Q: An arginine stands on a target helix, near a loop with two consecutive prolines. This site belongs to glutamate--tRNA ligase from Eggerthellaceae, possibly a single domain of it, and the binder is a 90-residue minibinder.

Target: MFDGPNVTLDEKSVAKVLTKEGARADEVLVAVRAILANESNPWECDPLQDACRALTETLDLKAKFIFQPIRVAVTGSQVSPPLFESIELMDRNDVVARIDYTLKTVFNK

Starting binder: SFLDNYDEDFEFDDEYVDQIIDYIEENRFLIGRMSRRNLRLYRRFLNIIRELIEEEEREIPKSDPDYEEFIRNKERLLRAINRALRALSQ

Co-folded model of the target and the binder:
């Protein structure tokens, strides 16, 4: 689950979380990618989570509309181990690659 | 308190609860092969779900049209959680 840049996207999770009308998950994942790719951000659970949570104000979305797209893009499913504790264990480039794969595959970006 | 971002509008509908139970049960059979870190993450996940159940039980009125669905799914989740916690204690 947490090794390497490859992710298998669960089709039900994609439909419920990523392509659901009103989710704006492509906007969310683009903004999250920018945060996670920024090497000035410490690769630690709490700082990363706080930076992503700030998007609730920037994008005017409830927290679940920020975090559930990240969970699906990074782990492939809407159910996973604790998300940012898991991300902290992963390589930054692998996490960014999984987000890029999701943007390409689901949103043709 | 922060519950790994599950706490925002967590739903106790049959379909989502099925997925959570599948996750709990699949990982219960892997406990003997998990690293200490993965065991900690799994235990923390079980505690998060239990806390969400406790919060919803305090908040949901018996008159809510979803009350019976919640009670049924609480019982399903607690059975799976208790099986996993027993396995972790071995």
């Amino acid at each position: 689950m947490f090794d390497g840049p490859n992710v298998t996207l669960d089709e039900k999770s994609v439909a419920k979380v990523l392509t659901k009308e009103g989710a704006r998950a492509d906007e969310v994942l683009v903004a999250v990618r920018a945060i996670l790719a920024n090497e000035s951000n410490p690769w630690e659970c709490d700082p990363l989570q706080d930076a992503c949570r700030a998007l609730t104000e920037t994008l005017d979305l409830k927290a679940k509309f920020i975090f559930q797209p990240i969970r699906v893009a990074v782990t492939g499913s809407q159910v996973s181990p604790p998300l940012f504790e898991s991300i902290e264990l992963m390589d930054r480039n692998d996490v960014v690659a999984r987000i890029d794969y999701t943007l390409k595959t689901v949103f043709n970006k | 308190s922060f519950l790994d971002n599950y706490d925002e509008d967590f739903e106790f509908d049959d379909e989502y609860v099925d997925q959570i139970i599948d996750y709990i049960e699949e990982n219960r059979f892997l406990i003997g092969r998990m690293s200490r870190r993965n065991l900690r993450l799994y235990r923390r996940f079980l505690n998060i779900i239990r806390e969400l159940i406790e919060e919803e039980e305090r908040e949901i009125p018996k008159s809510d049209p979803d009350y019976e669905e919640f009670i049924r799914n609480k019982e399903r989740l607690l059975r799976a959680i208790n099986r996993a916690l027993r396995a972790l204690s071995q």

How do they meet?

A: All structures and binding outcomes here are computational predictions, not measured in any assay. The binder's first helix lies against that arginine, target R71. Its second covers target Q78 to P81, and its third reaches target P82, E85 and L89.

Q: What do the binder mutations Q19G and Y23H do?

A: The modelled interaction gets weaker. Binder Q19 hydrogen-bonds to target Q78, and Y23 rests on target V79, S80 and P81. Smaller side chains probably cover this loop less well, but the variant has no reliable pose to examine.

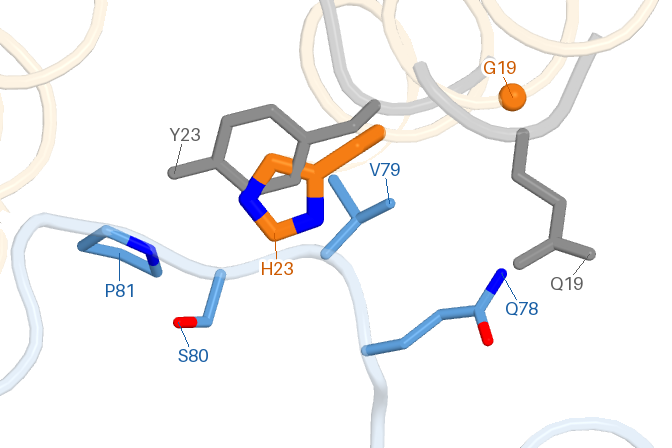
Q19G and Y23H near target Q78 to P81, with old side chains gray, new ones orange and target residues blue. Throughout, dashed lines are the polar contacts of just the one model drawn; the text counts only contacts that most of the models share.

Q: And Y6V, in the first helix?

A: It is predicted to bind far more weakly. The tyrosine lies against target R71 and hydrogen-bonds to it and to the S80 backbone. Valine has neither the reach nor the hydroxyl, a plausible reason why no convincing pose emerges.

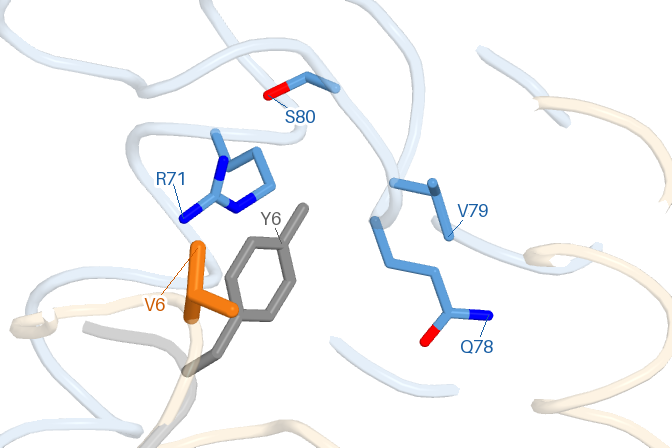
Y6V laid onto the earlier pose, near target R71 and S80.

Q: What about R37I with L41T, in the third helix?

A: The pair comes out behind in the prediction. Binder R37 touches target L89, and L41 sits on target P82 and E85. Threonine may offer the proline too little hydrophobic surface, though the pose is uncertain and neither mutation is isolated.

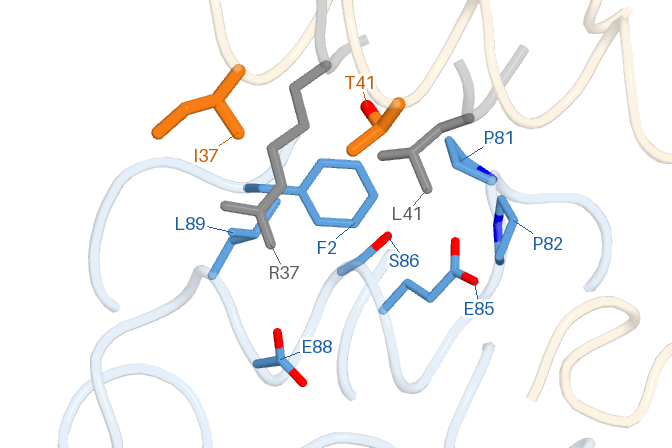
R37I and L41T near target P82, E85 and L89.

Q: How does D9E fare, in the loop after the first helix?

A: It is about level by the score, so the starting design stays. Aspartate pairs with target K62 and K64, whereas glutamate reaches F67, Q68 and R71. Binder E11 picks up K64, so the salt bridges seem merely rearranged.

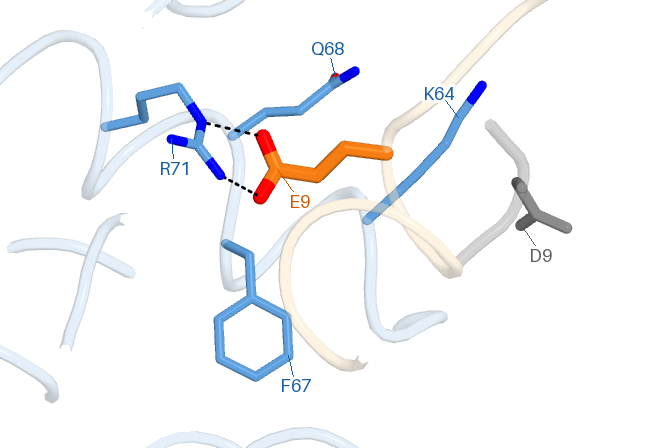
D9E near target K64, F67, Q68 and R71, with the old binder laid onto the new pose.

Q: What happens with Q19M and R37V?

A: The modelled interaction gets much stronger, making this the best design so far. Binder M19 trades a hydrogen bond for packing against target Q78, while V37 only grazes target L89. Nonpolar cover may suit this loop, but the credit belongs to the pair.

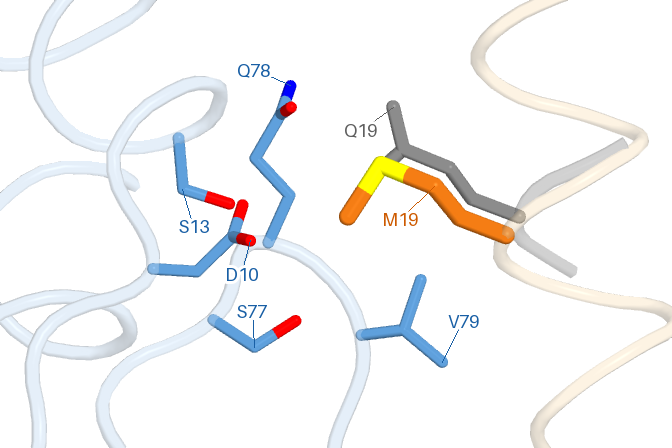
Q19M near target S77, Q78 and V79.

Q: On that background, what do F2E and Y16H do?

A: They are computed to be strongly unfavorable. Binder position 2, previously without a steady partner, now puts a negative charge beside target E85. H16 loses the tyrosine's contact with target Q78, and binder D4 lets go of R71. Charge repulsion may contribute.

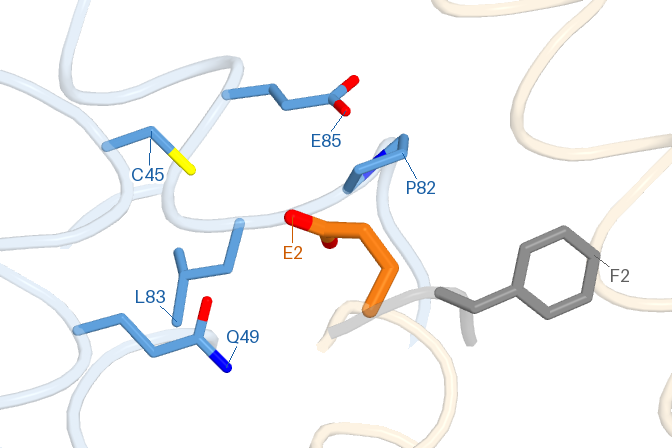
F2E near target P82 and E85, with the old binder laid onto the new pose.

Q: And Y16H with N5V?

A: The prediction hardly moves, and neither is kept. Binder V5 exchanges hydrogen bonds to target Q49 and R53 for added packing on L83 and F84, while H16 just brushes the target loop. Histidine being tolerated here hints that F2E drives the previous loss.

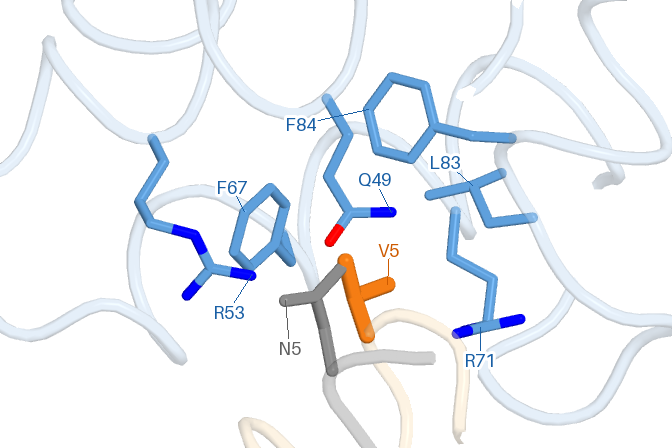
N5V near target Q49, R53, F67, L83 and F84.

Q: What about N5Y with Y23W?

A: This is roughly a tie by the score and is not adopted. The pose shifts, with binder Y5 giving up the asparagine's hydrogen bonds and scarcely reaching target R71. W23 still covers target V79 and P81 and adds M1, so a large ring appears acceptable there.

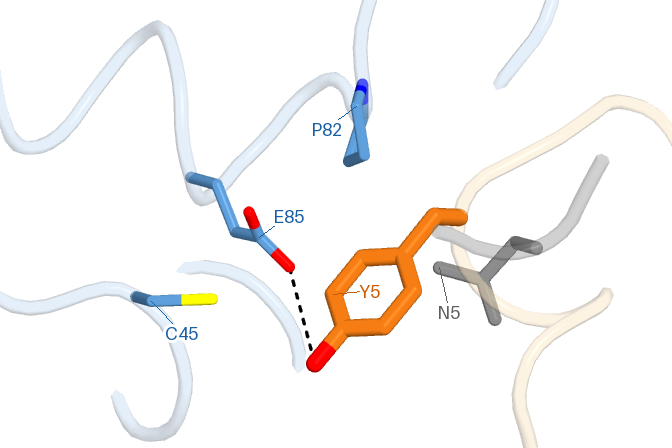
N5Y near target C45, P82 and E85, with the old binder laid onto the new pose.

Q: And E15K with I20L, in the second helix?

A: The variant falls far behind in the prediction. Binder position 15 has no steady partner either way, and position 20 still touches target V79. Small losses elsewhere hardly explain the drop, though the new lysine may be repelled by nearby target K12.

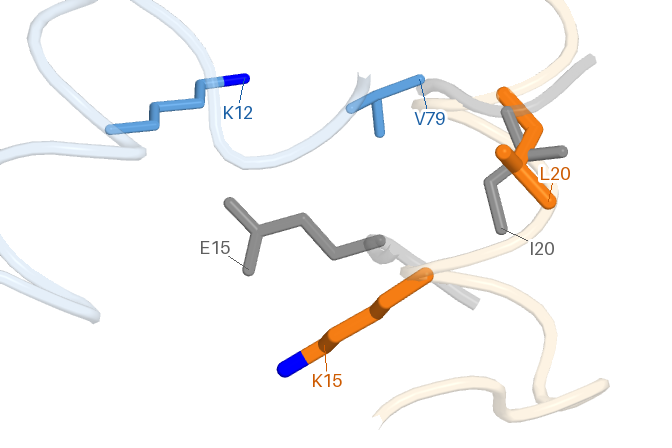
E15K and I20L near target K12 and V79.

Q: What do F10Y and N38F do?

A: The variant is predicted to bind more tightly and becomes the best design so far. Binder F10 has no steady contact, but Y10 packs against target R71 and V79 and hydrogen-bonds to R71 and the S80 backbone, largely taking over binder Y6's role. F38 settles onto target F2, which asparagine only skims. Either could help.

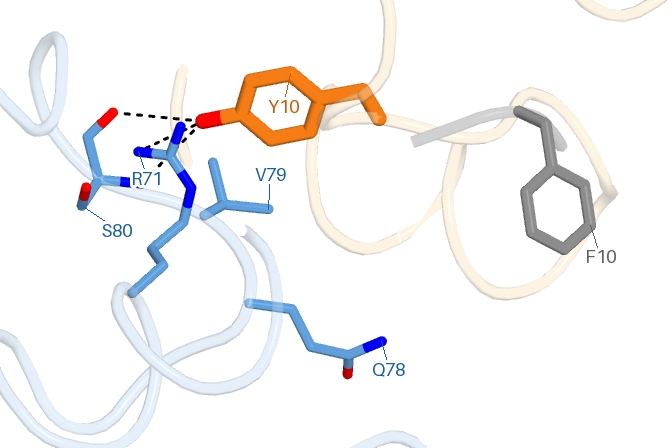
F10Y near target R71, V79 and S80, with the old binder laid onto the new pose.

Q: What follows from Y10I with N47L?

A: The result is inferior by the score. Isoleucine cannot make the tyrosine's hydrogen bonds and merely grazes target Q68. Binder position 47 has no steady contact before or after, so losing the tyrosine is the likelier cause.

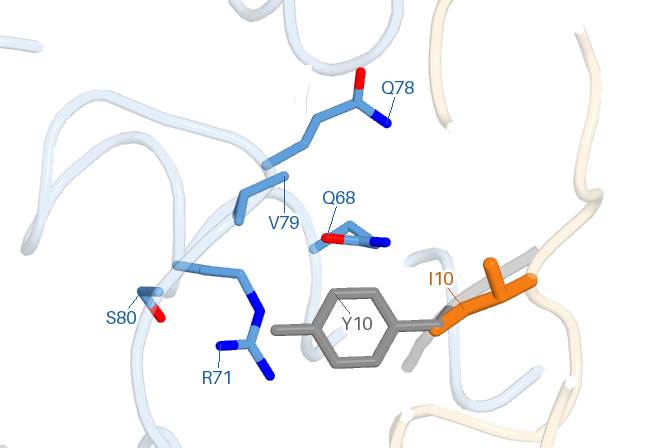
Y10I near target Q68, R71 and S80.

Q: And Y10I with N5F?

A: The modelled interaction gets much weaker. The tyrosine's contacts vanish again, and binder F5 drops the asparagine's hydrogen bond to target D46. The pose shifts, and the binder loop loses its salt bridges to target R71 and K64.

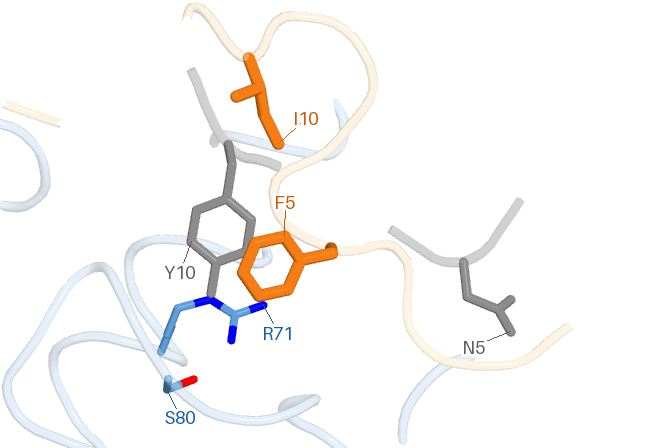
N5F and Y10I near target R71 and S80, with the old binder laid onto the new pose.

Q: How about E11R with L41F?

A: They are predicted to bind much more weakly. Binder E11 pairs with target K64 and hydrogen-bonds to Q68, while arginine, sharing the lysine's charge, holds neither. F41 extends the leucine's contacts to target S86 and L89, but the pose moves. Charge reversal or bulk could be responsible.

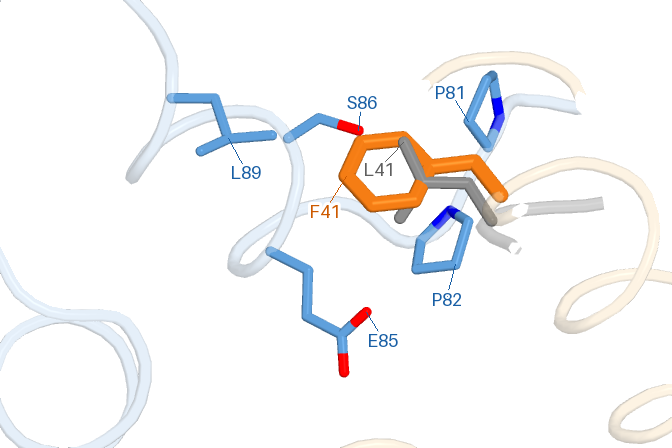
L41F near target P81, P82, E85, S86 and L89.

Q: And Y6F with R44P?

A: The pair is computed to be very unfavorable, with no dependable pose. Binder Y6 by now has little contact, whereas R44 forms a salt bridge with target E85. Proline removes that charge and tends to break helices, making it the likelier culprit.

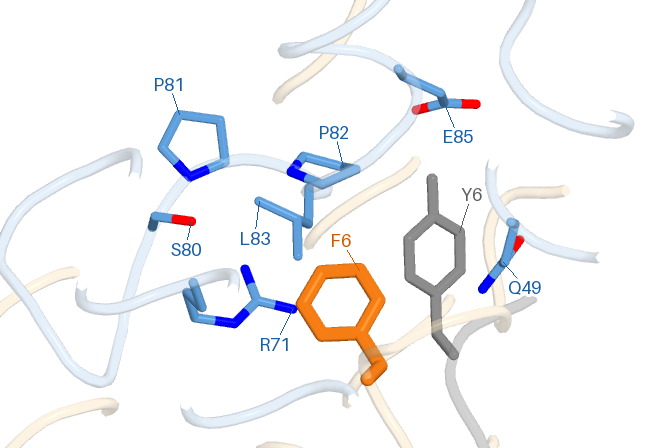
Y6F laid onto the earlier pose, near target Q49, R71 and P82.

Q: What does D9M do?

A: It comes out ahead in the prediction and is the new best design so far. Methionine gives up a salt bridge to target R71 but keeps the backbone hydrogen bond to Q68 and lies across A63, K64, F67 and Q68. Binder E8 now pairs with R71, and D7 with target R53. Since glutamate at position 9 makes no difference earlier, nonpolar packing probably matters more than length alone.

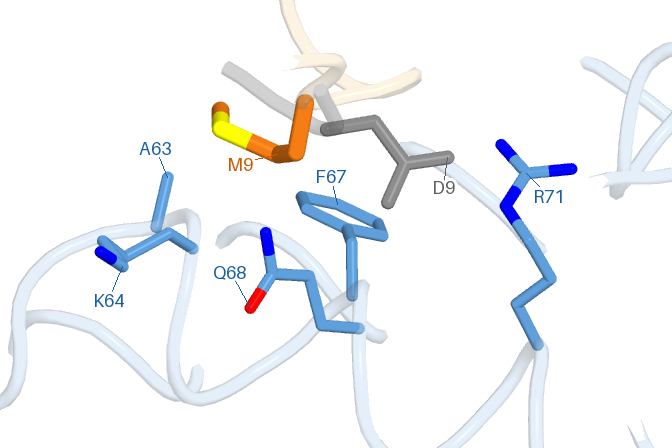
D9M near target A63, K64, F67, Q68 and R71.

Q: What about its neighbor, E8Y?

A: The modelled interaction gets weaker. Glutamate makes a salt bridge to target R71 and a hydrogen bond to the L83 backbone. Tyrosine instead leans on R71 and bonds to the S80 backbone, which apparently cannot replace the charge pairing.

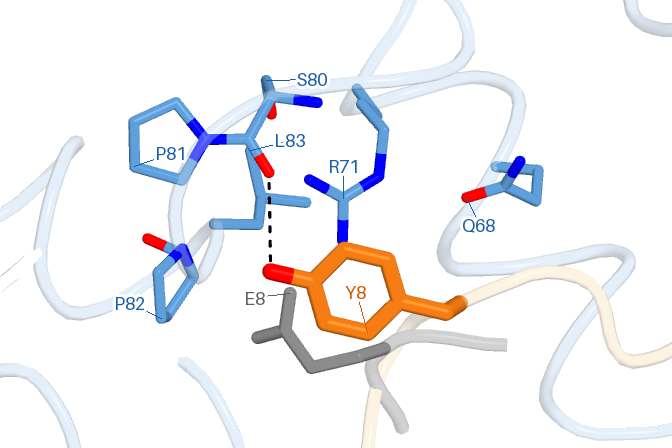
E8Y near target R71, S80, P82 and L83.

Q: And E11D?

A: It is inferior by the score. The charge is unchanged, yet the salt bridge to target K64 disappears, presumably because aspartate is one carbon too short.

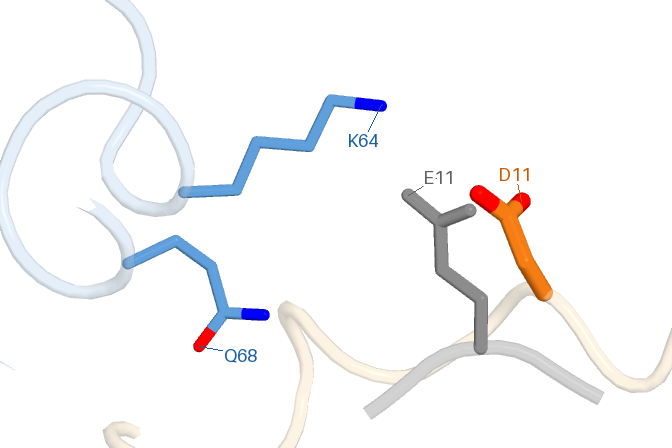
E11D near target K64 and Q68.

Q: What does Y23Q do?

A: It is predicted to bind far more weakly. Tyrosine spans target V79, S80 and P81, while glutamine touches only V79. Together with the histidine and tryptophan variants, this suggests a need for a broad aromatic face.

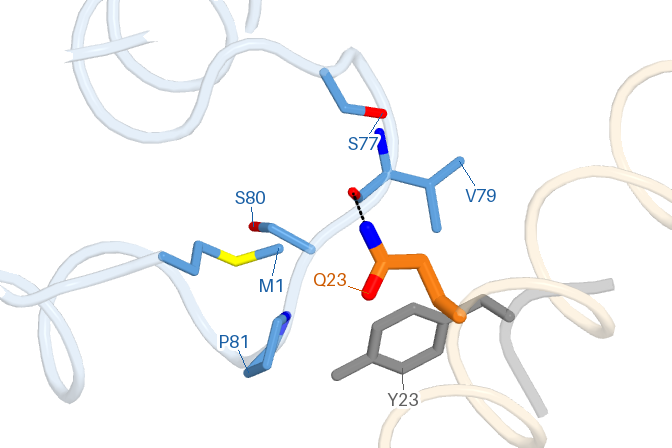
Y23Q near target V79, S80 and P81.

Q: Which design is best overall?

A: The one carrying D9M, F10Y, Q19M, R37V and N38F. It is far superior to the start by the score, with a confidently modelled interface.

Final binder: SFLDNYDEMYEFDDEYVDMIIDYIEENRFLIGRMSRVFLRLYRRFLNIIRELIEEEEREIPKSDPDYEEFIRNKERLLRAINRALRALSQ

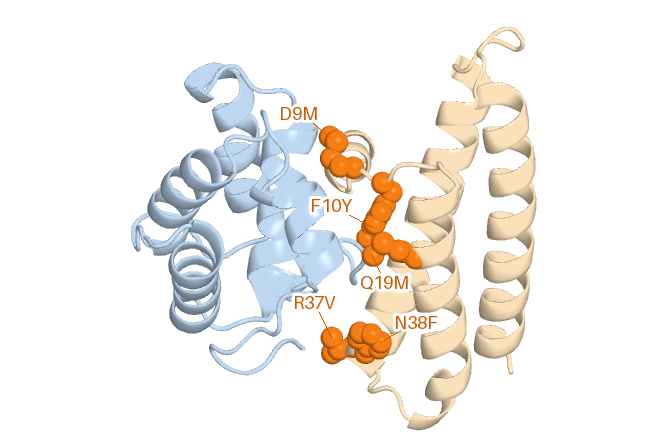
The final complex, with the target pale blue, the binder pale orange and the changed side chains as orange spheres.

Q: What does this target want from a binder?

A: The predictions favor surrounding target R71 with a glutamate at binder position 8 and a tyrosine that also reaches the S80 backbone, here Y10. They favor methionine at 9 against target F67, and a full-length glutamate at 11 for target K64. Over target Q78 to P82, they favor a large aromatic at 23 and, on evidence from paired mutations, M19, F38 and L41, with R44 meeting target E85.

They disfavor removing the tyrosine that holds R71, shrinking position 23, and shortening position 11. Less certainly, they argue against like charges near target K64 or E85, and against proline in the third helix.